# Changing a nanobody residue by residue against a FeoC domain protein

The target was the transcriptional regulator HTH-type FeoC domain-containing protein from Chitinibacteraceae.

Target sequence: MGLIELRDYLRDKGEVAAADIARHFGVQMSAVDQLAGEWVKRGKLAQSLPGGSCSKNGSGCSGCCSSPTGSFYRWLG

Starting nanobody (VHH), numbered sequentially rather than by an antibody scheme: QVQLVESGGGLVQAGGSLRLSCAASGRTFSIASMGWFRQAPGKERDIVAAIDWSDGSTYYADSVKGRFTISRDNAKNTVYLQMNSLKPEDTAVYYCNAAVEDKKTGDFYDSWGQGTQVTVSS

A model of the two together, with the target as the first chain:
């Protein structure tokens, strides 16, 4: 899975979980998050977290930050 | 289509260093980004490092930060991965990847190298 293949996969989709993308392409979820992050930086993809926003420095937020689906991504066009 | 040619893999002792190279060749193309992925036996492919061709910004996986350095040579369309302080867990097939524009059509596509084996012995 490369940067362009990720774009092409997401273009026609609504919101897709990072875990589903990783399963589809057979890659680690870290690779999904990094490549999707490039599109988010460019304003082409929206990222959302399950259960709302989560502070990475807060110990009480570990459950929502460790969702098995990971982040959700939606192509913005 | 752009072809990626990898070199520099091999066998090295733990704590050692290797430098991987990947050269892009072809007609009428431009690079948007290049990077390195790796796949260890029994694991799914993961990103190692990447470099944006427009501004030179870099990414490193947490497991390699401070040990690996990605760099580029714009004139040669080549990306390098300097791997220092190698550990046995770095053993994998390393794949070069590029996101490329075909300047004739304006289409973007991904290109992949054949992979090069890196083995780190303890």
């Amino acid at each position: 899975m490369g940067l362009i293949e990720l774009r092409d996969y997401l273009r026609d989709k609504g919101e897709v979980a990072a875990a589903d993308i990783a399963r589809h392409f057979g890659v680690q979820m870290s690779a999904v998050d990094q490549l999707a992050g490039e599109w988010v930086k460019r304003g082409k993809l929206a990222q959302s977290l399950p259960g709302g926003s989560c502070s990475k420095n807060g110990s009480g937020c570990s459950g929502c930050c460790s969702s098995p689906t990971g982040s959700f991504y939606r192509w913005l066009g | 289509q752009v072809q990626l040619v990898e070199s520099g893999g091999g066998l090295v002792q733990a704590g050692g260093s290797l430098r991987l190279s990947c050269a892009a060749s072809g007609r009428t193309f431009s690079i948007a980004s290049m990077g390195w992925f790796r796949q260890a036996p029994g694991k799914e492919r993961d990103i190692v490092a990447a470099i944006d061709w427009s501004d030179g910004s870099t990414y490193y996986a947490d497991s390699v930060k401070g040990r690996f350095t990605i760099s580029r040579d714009n004139a040669k369309n080549t990306v390098y991965l300097q791997m220092n302080s190698l550990k046995p867990e770095d053993t994998a097939v390393y794949y070069c990847n590029a996101a490329v524009e075909d300047k004739k059509t304006g289409d973007f596509y991904d290109s992949w190298g054949q992979g090069t084996q890196v083995t780190v012995s303890s």

Nothing was measured at the bench: all structures and effects on binding were computed predictions.

## Step 1: Asp110Ile

For the Asp110Ile variant, the predicted strength of binding shrank sharply. In the starting design, Asp110 of CDR3 lay against target Gly2 and Ile4 and hydrogen-bonded to the backbone of Leu3, Ile4 and Glu5, at the beginning of a target helix. Backbone NH groups are exposed at such a spot, and aspartate is well suited to capping them.

With isoleucine, the binder could not be placed reliably on the target. A hydrocarbon side chain accepts no hydrogen bonds, so loss of the cap was the likely cause. The starting design remained the incumbent, the best design so far.

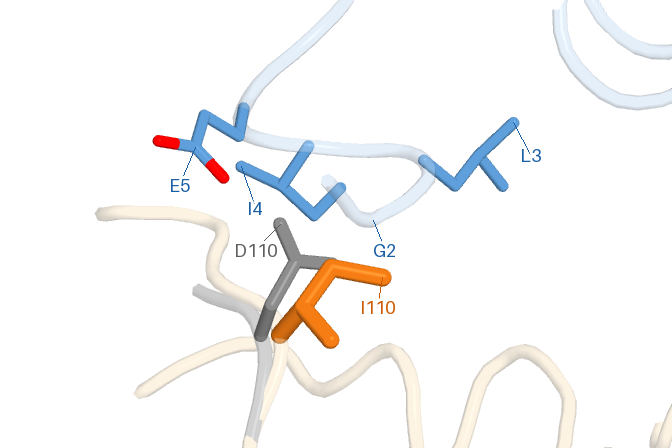
Asp110Ile overlaid on the earlier pose, with the old side chain in gray, the new one in orange, and target Gly2, Leu3, Ile4 and Glu5 in blue. Only one of the repeated predictions is pictured each time, with dashes for its possible hydrogen bonds; the discussion ignores those that don't recur across predictions.

## Step 2: Ala99Tyr

Carrying Ala99Tyr, the binder was predicted to attach far less firmly. The methyl group of Ala99, in CDR3, had nestled against target Leu3 and Ile4. The variant yielded no trustworthy arrangement of the complex, which suggested that a phenol ring did not fit in that space. Alanine was kept.

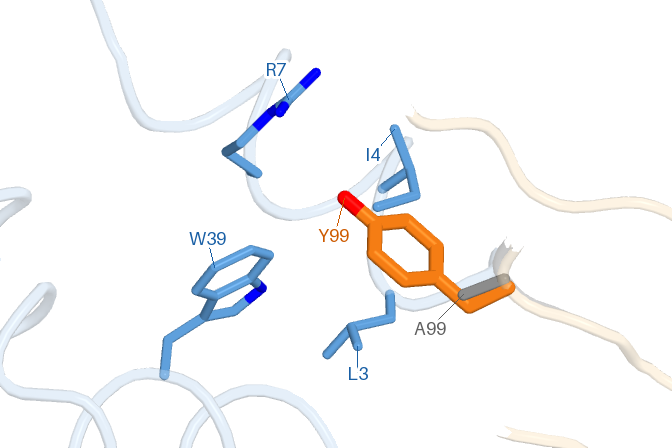
Ala99Tyr overlaid on the earlier pose, with target Leu3, Ile4, Arg7 and Trp39.

## Step 3: Tyr59His

Tyr59His was expected to leave affinity essentially intact. Tyr59 of CDR2 rested against target Gln34, and histidine did likewise. Either flat ring apparently supplied enough surface for this contact, and the incumbent stood.

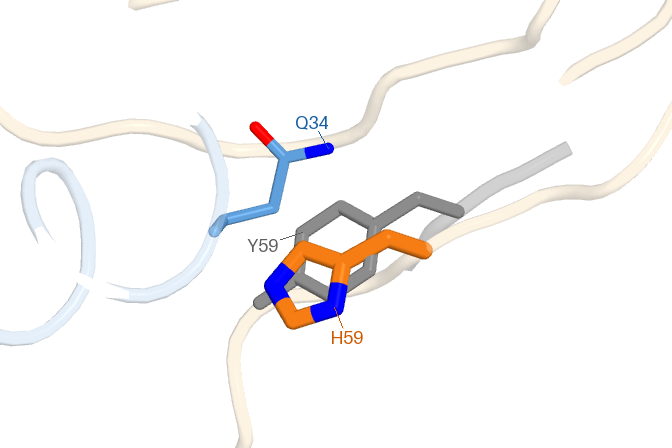
Tyr59His beside target Gln34.

## Step 4: Asp110His

The bottom line on Asp110His was much poorer predicted binding. The change removed the CDR3 carboxylate that bonded to the target backbone from Leu3 to Glu5, and again no dependable pose emerged. Histidine can form hydrogen bonds, so polarity alone seemed insufficient. The site probably favored a compact, negatively charged acceptor, despite the like charge of target Glu5 nearby. Asp110 stayed.

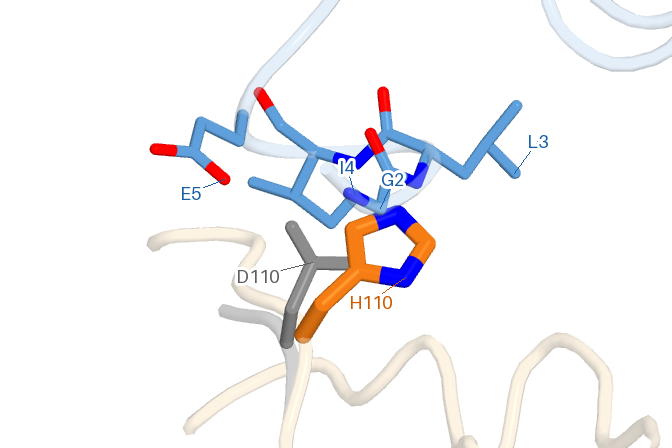
Asp110His overlaid on the earlier pose, with target Gly2, Leu3, Ile4 and Glu5.

## Step 5: Ser33Phe

With Ser33Phe introduced, the computed affinity rose. Ser33 of CDR1 had only grazed target Leu3, whereas phenylalanine packed against target Leu3, Leu35 and Glu38. The ring plausibly covered nonpolar surface that serine was too small and polar to bury.

Contacts also appeared elsewhere: binder Ala32 made a backbone hydrogen bond to target Arg42, and binder Asp52 and Asp55 formed salt bridges with target Lys41. Part of the benefit may therefore have come from the way the neighboring residues settled. This variant became the incumbent.

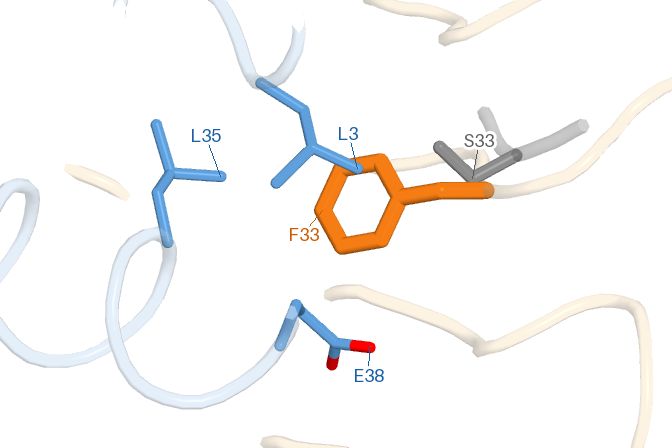
Ser33Phe with target Leu3, Leu35 and Glu38.

## Step 6: Gly106Asp

The Gly106Asp variant was modelled as binding about as strongly as the incumbent. Neither glycine nor aspartate at this CDR3 position kept up any contact with the target, so the added charge had no evident partner. The change was not adopted.

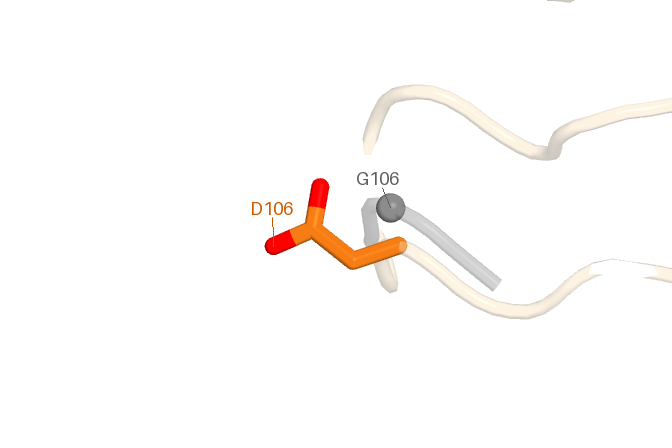
Gly106Asp, with no target residue near enough to be drawn.

## Step 7: Phe108Leu

For the Phe108Leu variant, the predicted strength of binding persisted. Phe108 of CDR3 leaned on target Ile4, and leucine preserved that contact. A smaller hydrophobic group seemed to serve as well as the aromatic ring, but it offered no advantage, and phenylalanine remained.

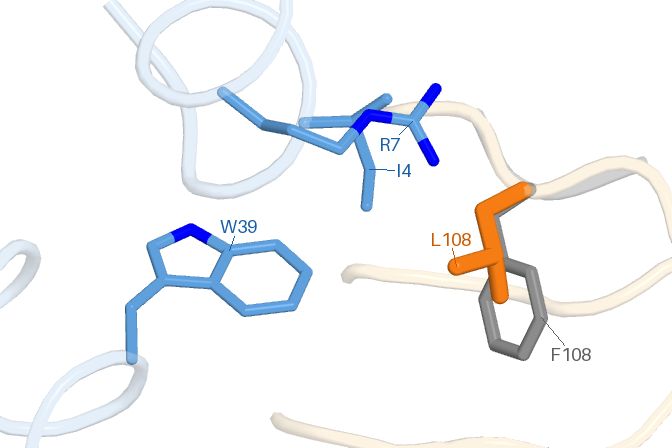
Phe108Leu with target Ile4, Arg7 and Trp39.

## Step 8: Ala32Asp

Carrying Ala32Asp, the binder was predicted to attach more firmly. Ala32 of CDR1 had engaged target Arg42 only through a backbone hydrogen bond. Aspartate brought a negative side chain to that positive arginine and formed a salt bridge, the probable source of the gain. A backbone contact can thus point to a place where the side chain could also be put to use. The new incumbent carried Asp32 along with Phe33.

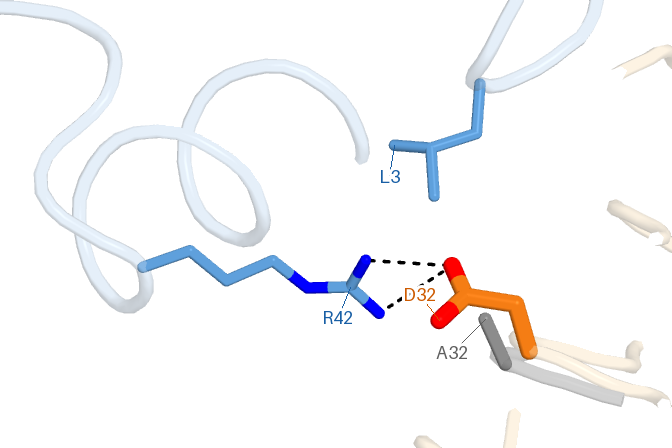
Ala32Asp with target Leu3 and Arg42.

## Step 9: Tyr59Arg

Tyr59Arg was expected to raise affinity for the target. Where the CDR2 tyrosine had simply rested on target Gln34, arginine hydrogen-bonded to it. Arginine also lay along target Gly37 and Glu38, bonding to the backbone of the former and making a salt bridge with the latter. Next door, binder Tyr60 gained a backbone hydrogen bond to target Gln34.

A long side chain ending in a broad, positive hydrogen-bond donor appeared to suit this helix face in a way that the tyrosine and histidine rings had not. Arg59 joined Asp32 and Phe33 in the incumbent.

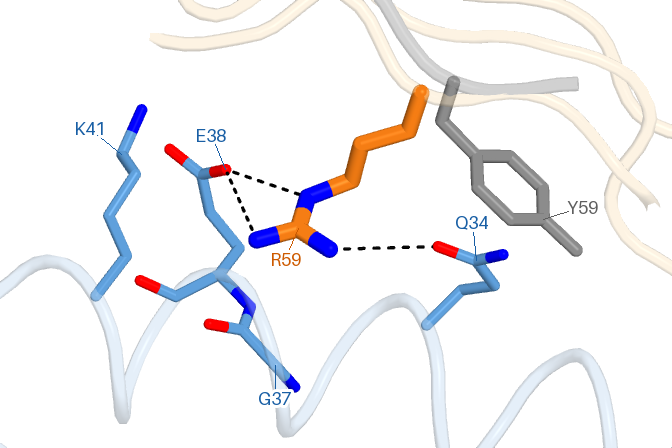
Tyr59Arg with target Gln34, Gly37, Glu38 and Lys41.

## Step 10: Ala99Val

Ala99Val came down to far poorer predicted binding. Valine still touched target Leu3 and Ile4, as the CDR3 alanine had, but the wider interface shifted. Binder Phe33 lost target Leu35, and binder Glu44 lost its packing on target Val27 and its backbone hydrogen bond to target Gln28. New contacts joined binder Phe37, Arg45 and Asp46 to target Gly2, Met1 and Val27, respectively.

Taken with the tyrosine result, this suggested that position 99 had very little spare room, and that even a small branched side chain pushed the partners out of register. Ala99 was retained.

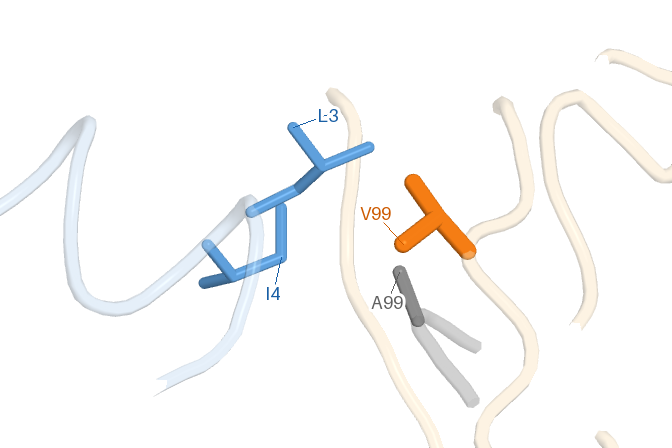
Ala99Val with target Leu3 and Ile4.

## Step 11: Phe33Leu

With Phe33Leu introduced, the computed affinity held steady. Leucine in CDR1 kept the contacts with target Leu3 and Glu38 but gave up target Leu35, which binder Ile47 now touched. That substitute contact may have made up for the smaller hydrophobic side chain. The incumbent kept Phe33.

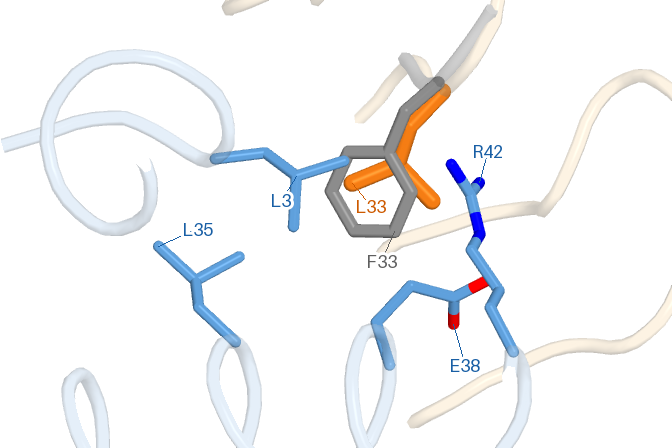
Phe33Leu with target Leu3, Leu35, Glu38 and Arg42.

## Step 12: Phe33Gln

The Phe33Gln variant was modelled as binding more weakly than the incumbent. Glutamine packed only against target Leu3, letting go of Leu35 and Glu38, and binder Asp52 also stopped packing on target Glu38. Binder Ile47 again picked up target Leu35, evidently without making good the loss. Across serine, glutamine, leucine and phenylalanine, the simplest reading was that position 33 needed nonpolar bulk. The change was dropped.

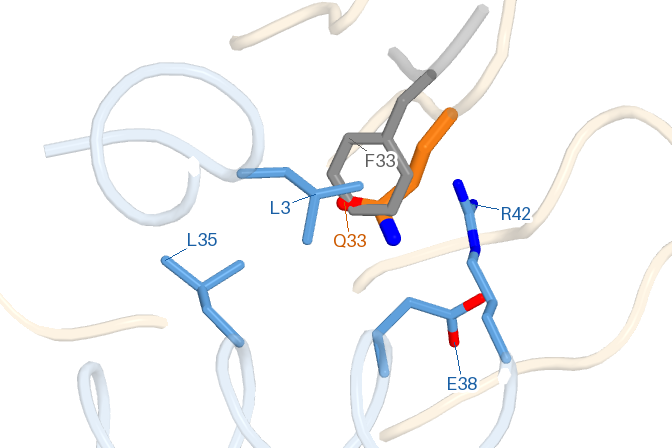
Phe33Gln with target Leu3, Leu35, Glu38 and Arg42.

## Step 13: Ser57Leu

For the Ser57Leu variant, predicted binding strength stayed much as it was. Ser57 of CDR2 hydrogen-bonded to target Lys41, while leucine merely brushed it. The bond was apparently dispensable, perhaps because the lysine also had binder Asp52 and Asp55 as partners. Serine stayed in place.

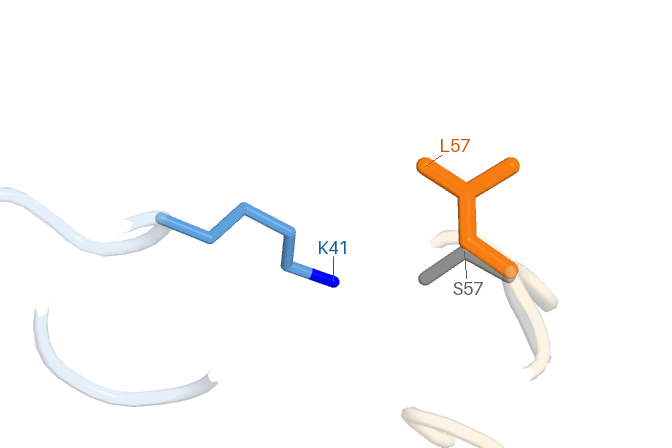
Ser57Leu beside target Lys41.

## Step 14: Asp55Ser

Carrying Asp55Ser, the binder was predicted to attach with about equal firmness. The salt bridge from this CDR2 position to target Lys41 gave way to a faint touch, and binder Asp52 lost its packing on target Glu38. Salt bridges can be worth little when the separated charges are well solvated by water, which may have applied here. The incumbent was unchanged.

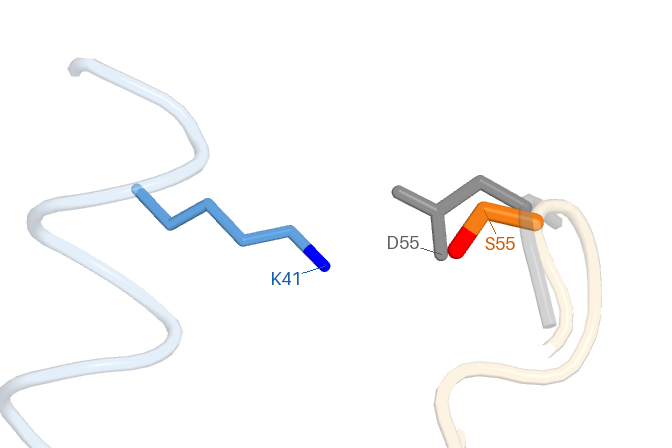
Asp55Ser beside target Lys41.

## Step 15: Arg59Lys

Arg59Lys was expected to lower affinity for the target. Lysine preserved the positive charge in CDR2, yet only skimmed target Gln34, Gly37 and Glu38, without arginine's hydrogen bonds or salt bridge. The backbone hydrogen bond between binder Glu44 and target Gln28 also disappeared.

Charge alone therefore seemed not to explain arginine's advantage. Its flat guanidinium group can donate hydrogen bonds across a wider span than lysine's amine, and that geometry probably mattered. Arg59 was kept.

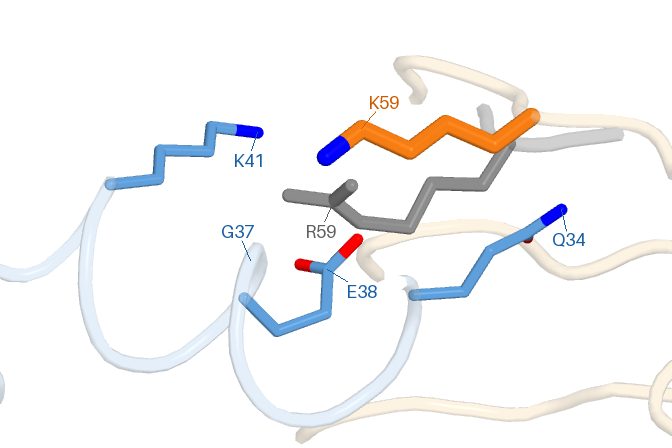
Arg59Lys with target Gln34, Gly37, Glu38 and Lys41.

## Step 16: Asp52Asn

The upshot of Asp52Asn was that predicted binding was largely unaffected. Asp52 of CDR2 had mixed surroundings: it formed salt bridges with target Lys41 and Arg42, but pressed against the like-charged target Glu38. Neutral asparagine gave up the bridges and hydrogen-bonded to that glutamate. Lost attraction may have been balanced by the new bond and the relief of repulsion. Aspartate remained.

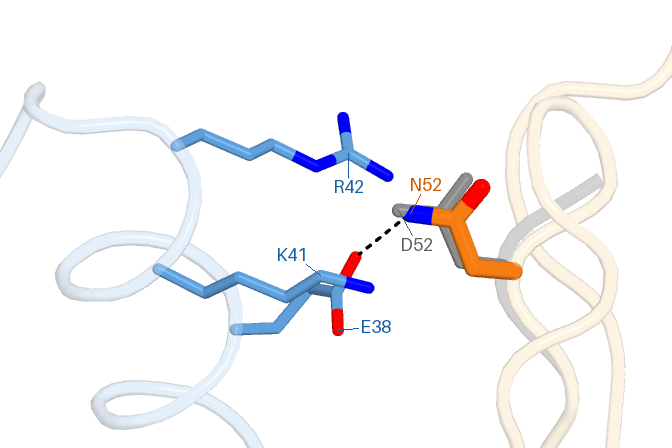
Asp52Asn with target Glu38, Lys41 and Arg42.

## Step 17: Tyr109Lys

With Tyr109Lys introduced, the computed affinity stayed about level. Tyrosine and lysine at this CDR3 position each made only glancing contact with target Ile4. Such a marginal role probably explained why a large change in chemistry mattered so little, even beside the sensitive binder Asp110. The change was not carried forward.

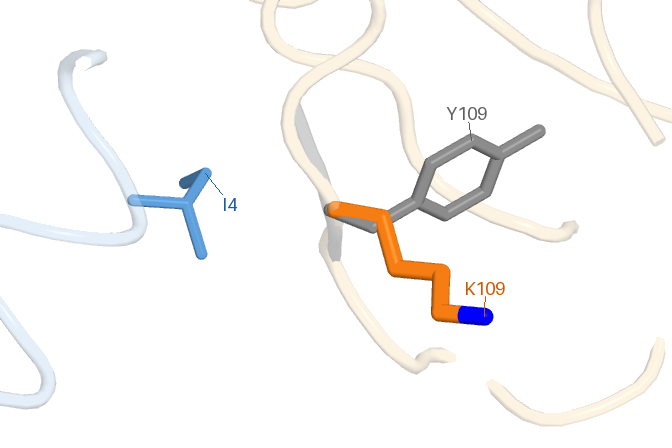
Tyr109Lys beside target Ile4.

## Step 18: Ser57Phe

The Ser57Phe variant was modelled as binding on a par with the incumbent. Phenylalanine lay against target Lys41, replacing the CDR2 serine's hydrogen bond with packing. Together with the leucine result, this implied that the manner of contact at position 57 made little difference. The incumbent stood.

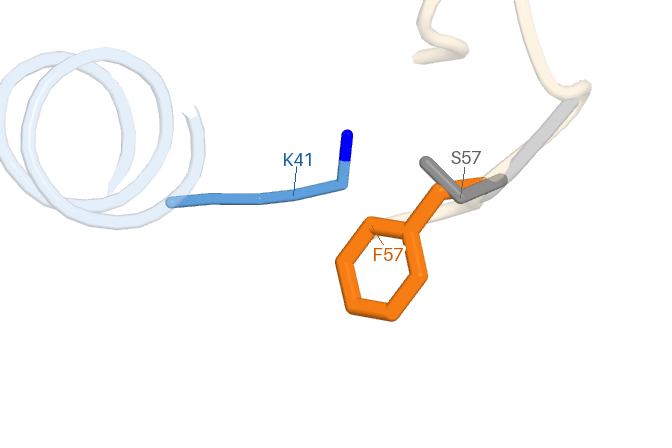
Ser57Phe beside target Lys41.

## Step 19: Phe108Tyr

For the Phe108Tyr variant, the predicted strength of binding was maintained. Tyrosine in CDR3 sat against target Ile4 as phenylalanine and leucine had, and its hydroxyl brought no evident new interaction. Phe108 was retained.

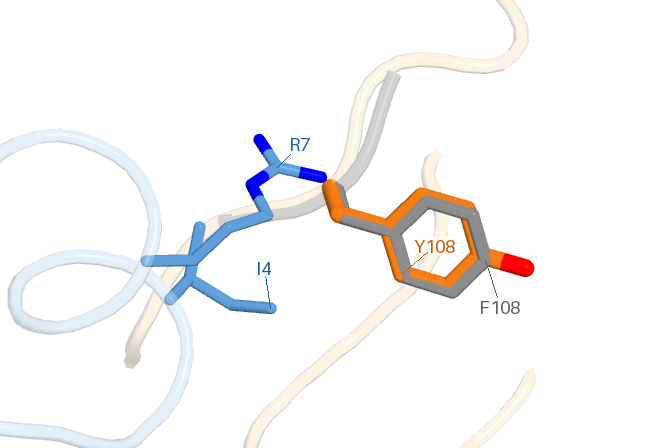
Phe108Tyr with target Ile4 and Arg7.

## The resulting design

The best design was the incumbent from step 9, which combined Ala32Asp, Ser33Phe and Tyr59Arg. It was predicted to bind far better than the starting nanobody, and its interface was modelled with confidence.

Final sequence: QVQLVESGGGLVQAGGSLRLSCAASGRTFSIDFMGWFRQAPGKERDIVAAIDWSDGSTRYADSVKGRFTISRDNAKNTVYLQMNSLKPEDTAVYYCNAAVEDKKTGDFYDSWGQGTQVTVSS

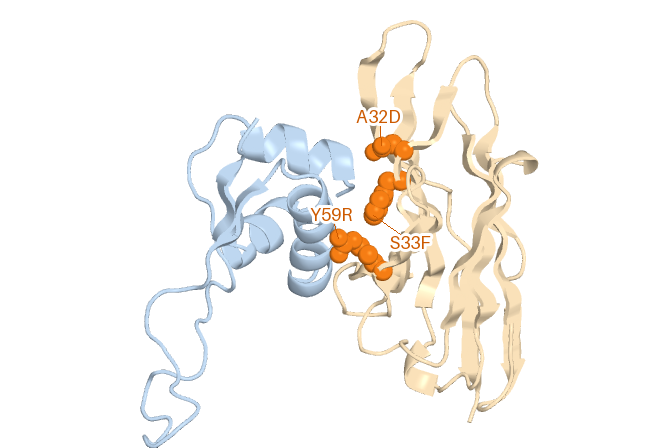
The whole final complex, with the target in pale blue, the binder in pale orange, and the side chains from Ala32Asp, Ser33Phe and Tyr59Arg as orange spheres.

## What this target wants from a binder

At the target's N-terminus, the predictions favored a precise fit: aspartate at binder position 110 to cap the backbone of target Leu3 to Glu5, and a small alanine at binder position 99 against target Leu3 and Ile4. Binder position 108 was more forgiving, accepting phenylalanine, leucine or tyrosine.

Along the target helix from Gln34 to Arg42, they favored aspartate at binder position 32 opposite target Arg42, and arginine at binder position 59 across target Gln34, Gly37 and Glu38. Binder position 33 called for a sizeable hydrophobic residue, phenylalanine or leucine, between target Leu3 and Glu38.

Binder framework residues Phe37, Glu44 to Ile47, Tyr60 and Trp112 also touched the target, but were never varied, so their preferences remained unknown. Binder positions 52, 55, 57, 106 and 109 tolerated the changes tried without gaining from them.

The predictions argued most strongly against replacing the binder's Asp110 or enlarging its Ala99, and also against polar serine or glutamine at position 33 and lysine as a stand-in for Arg59.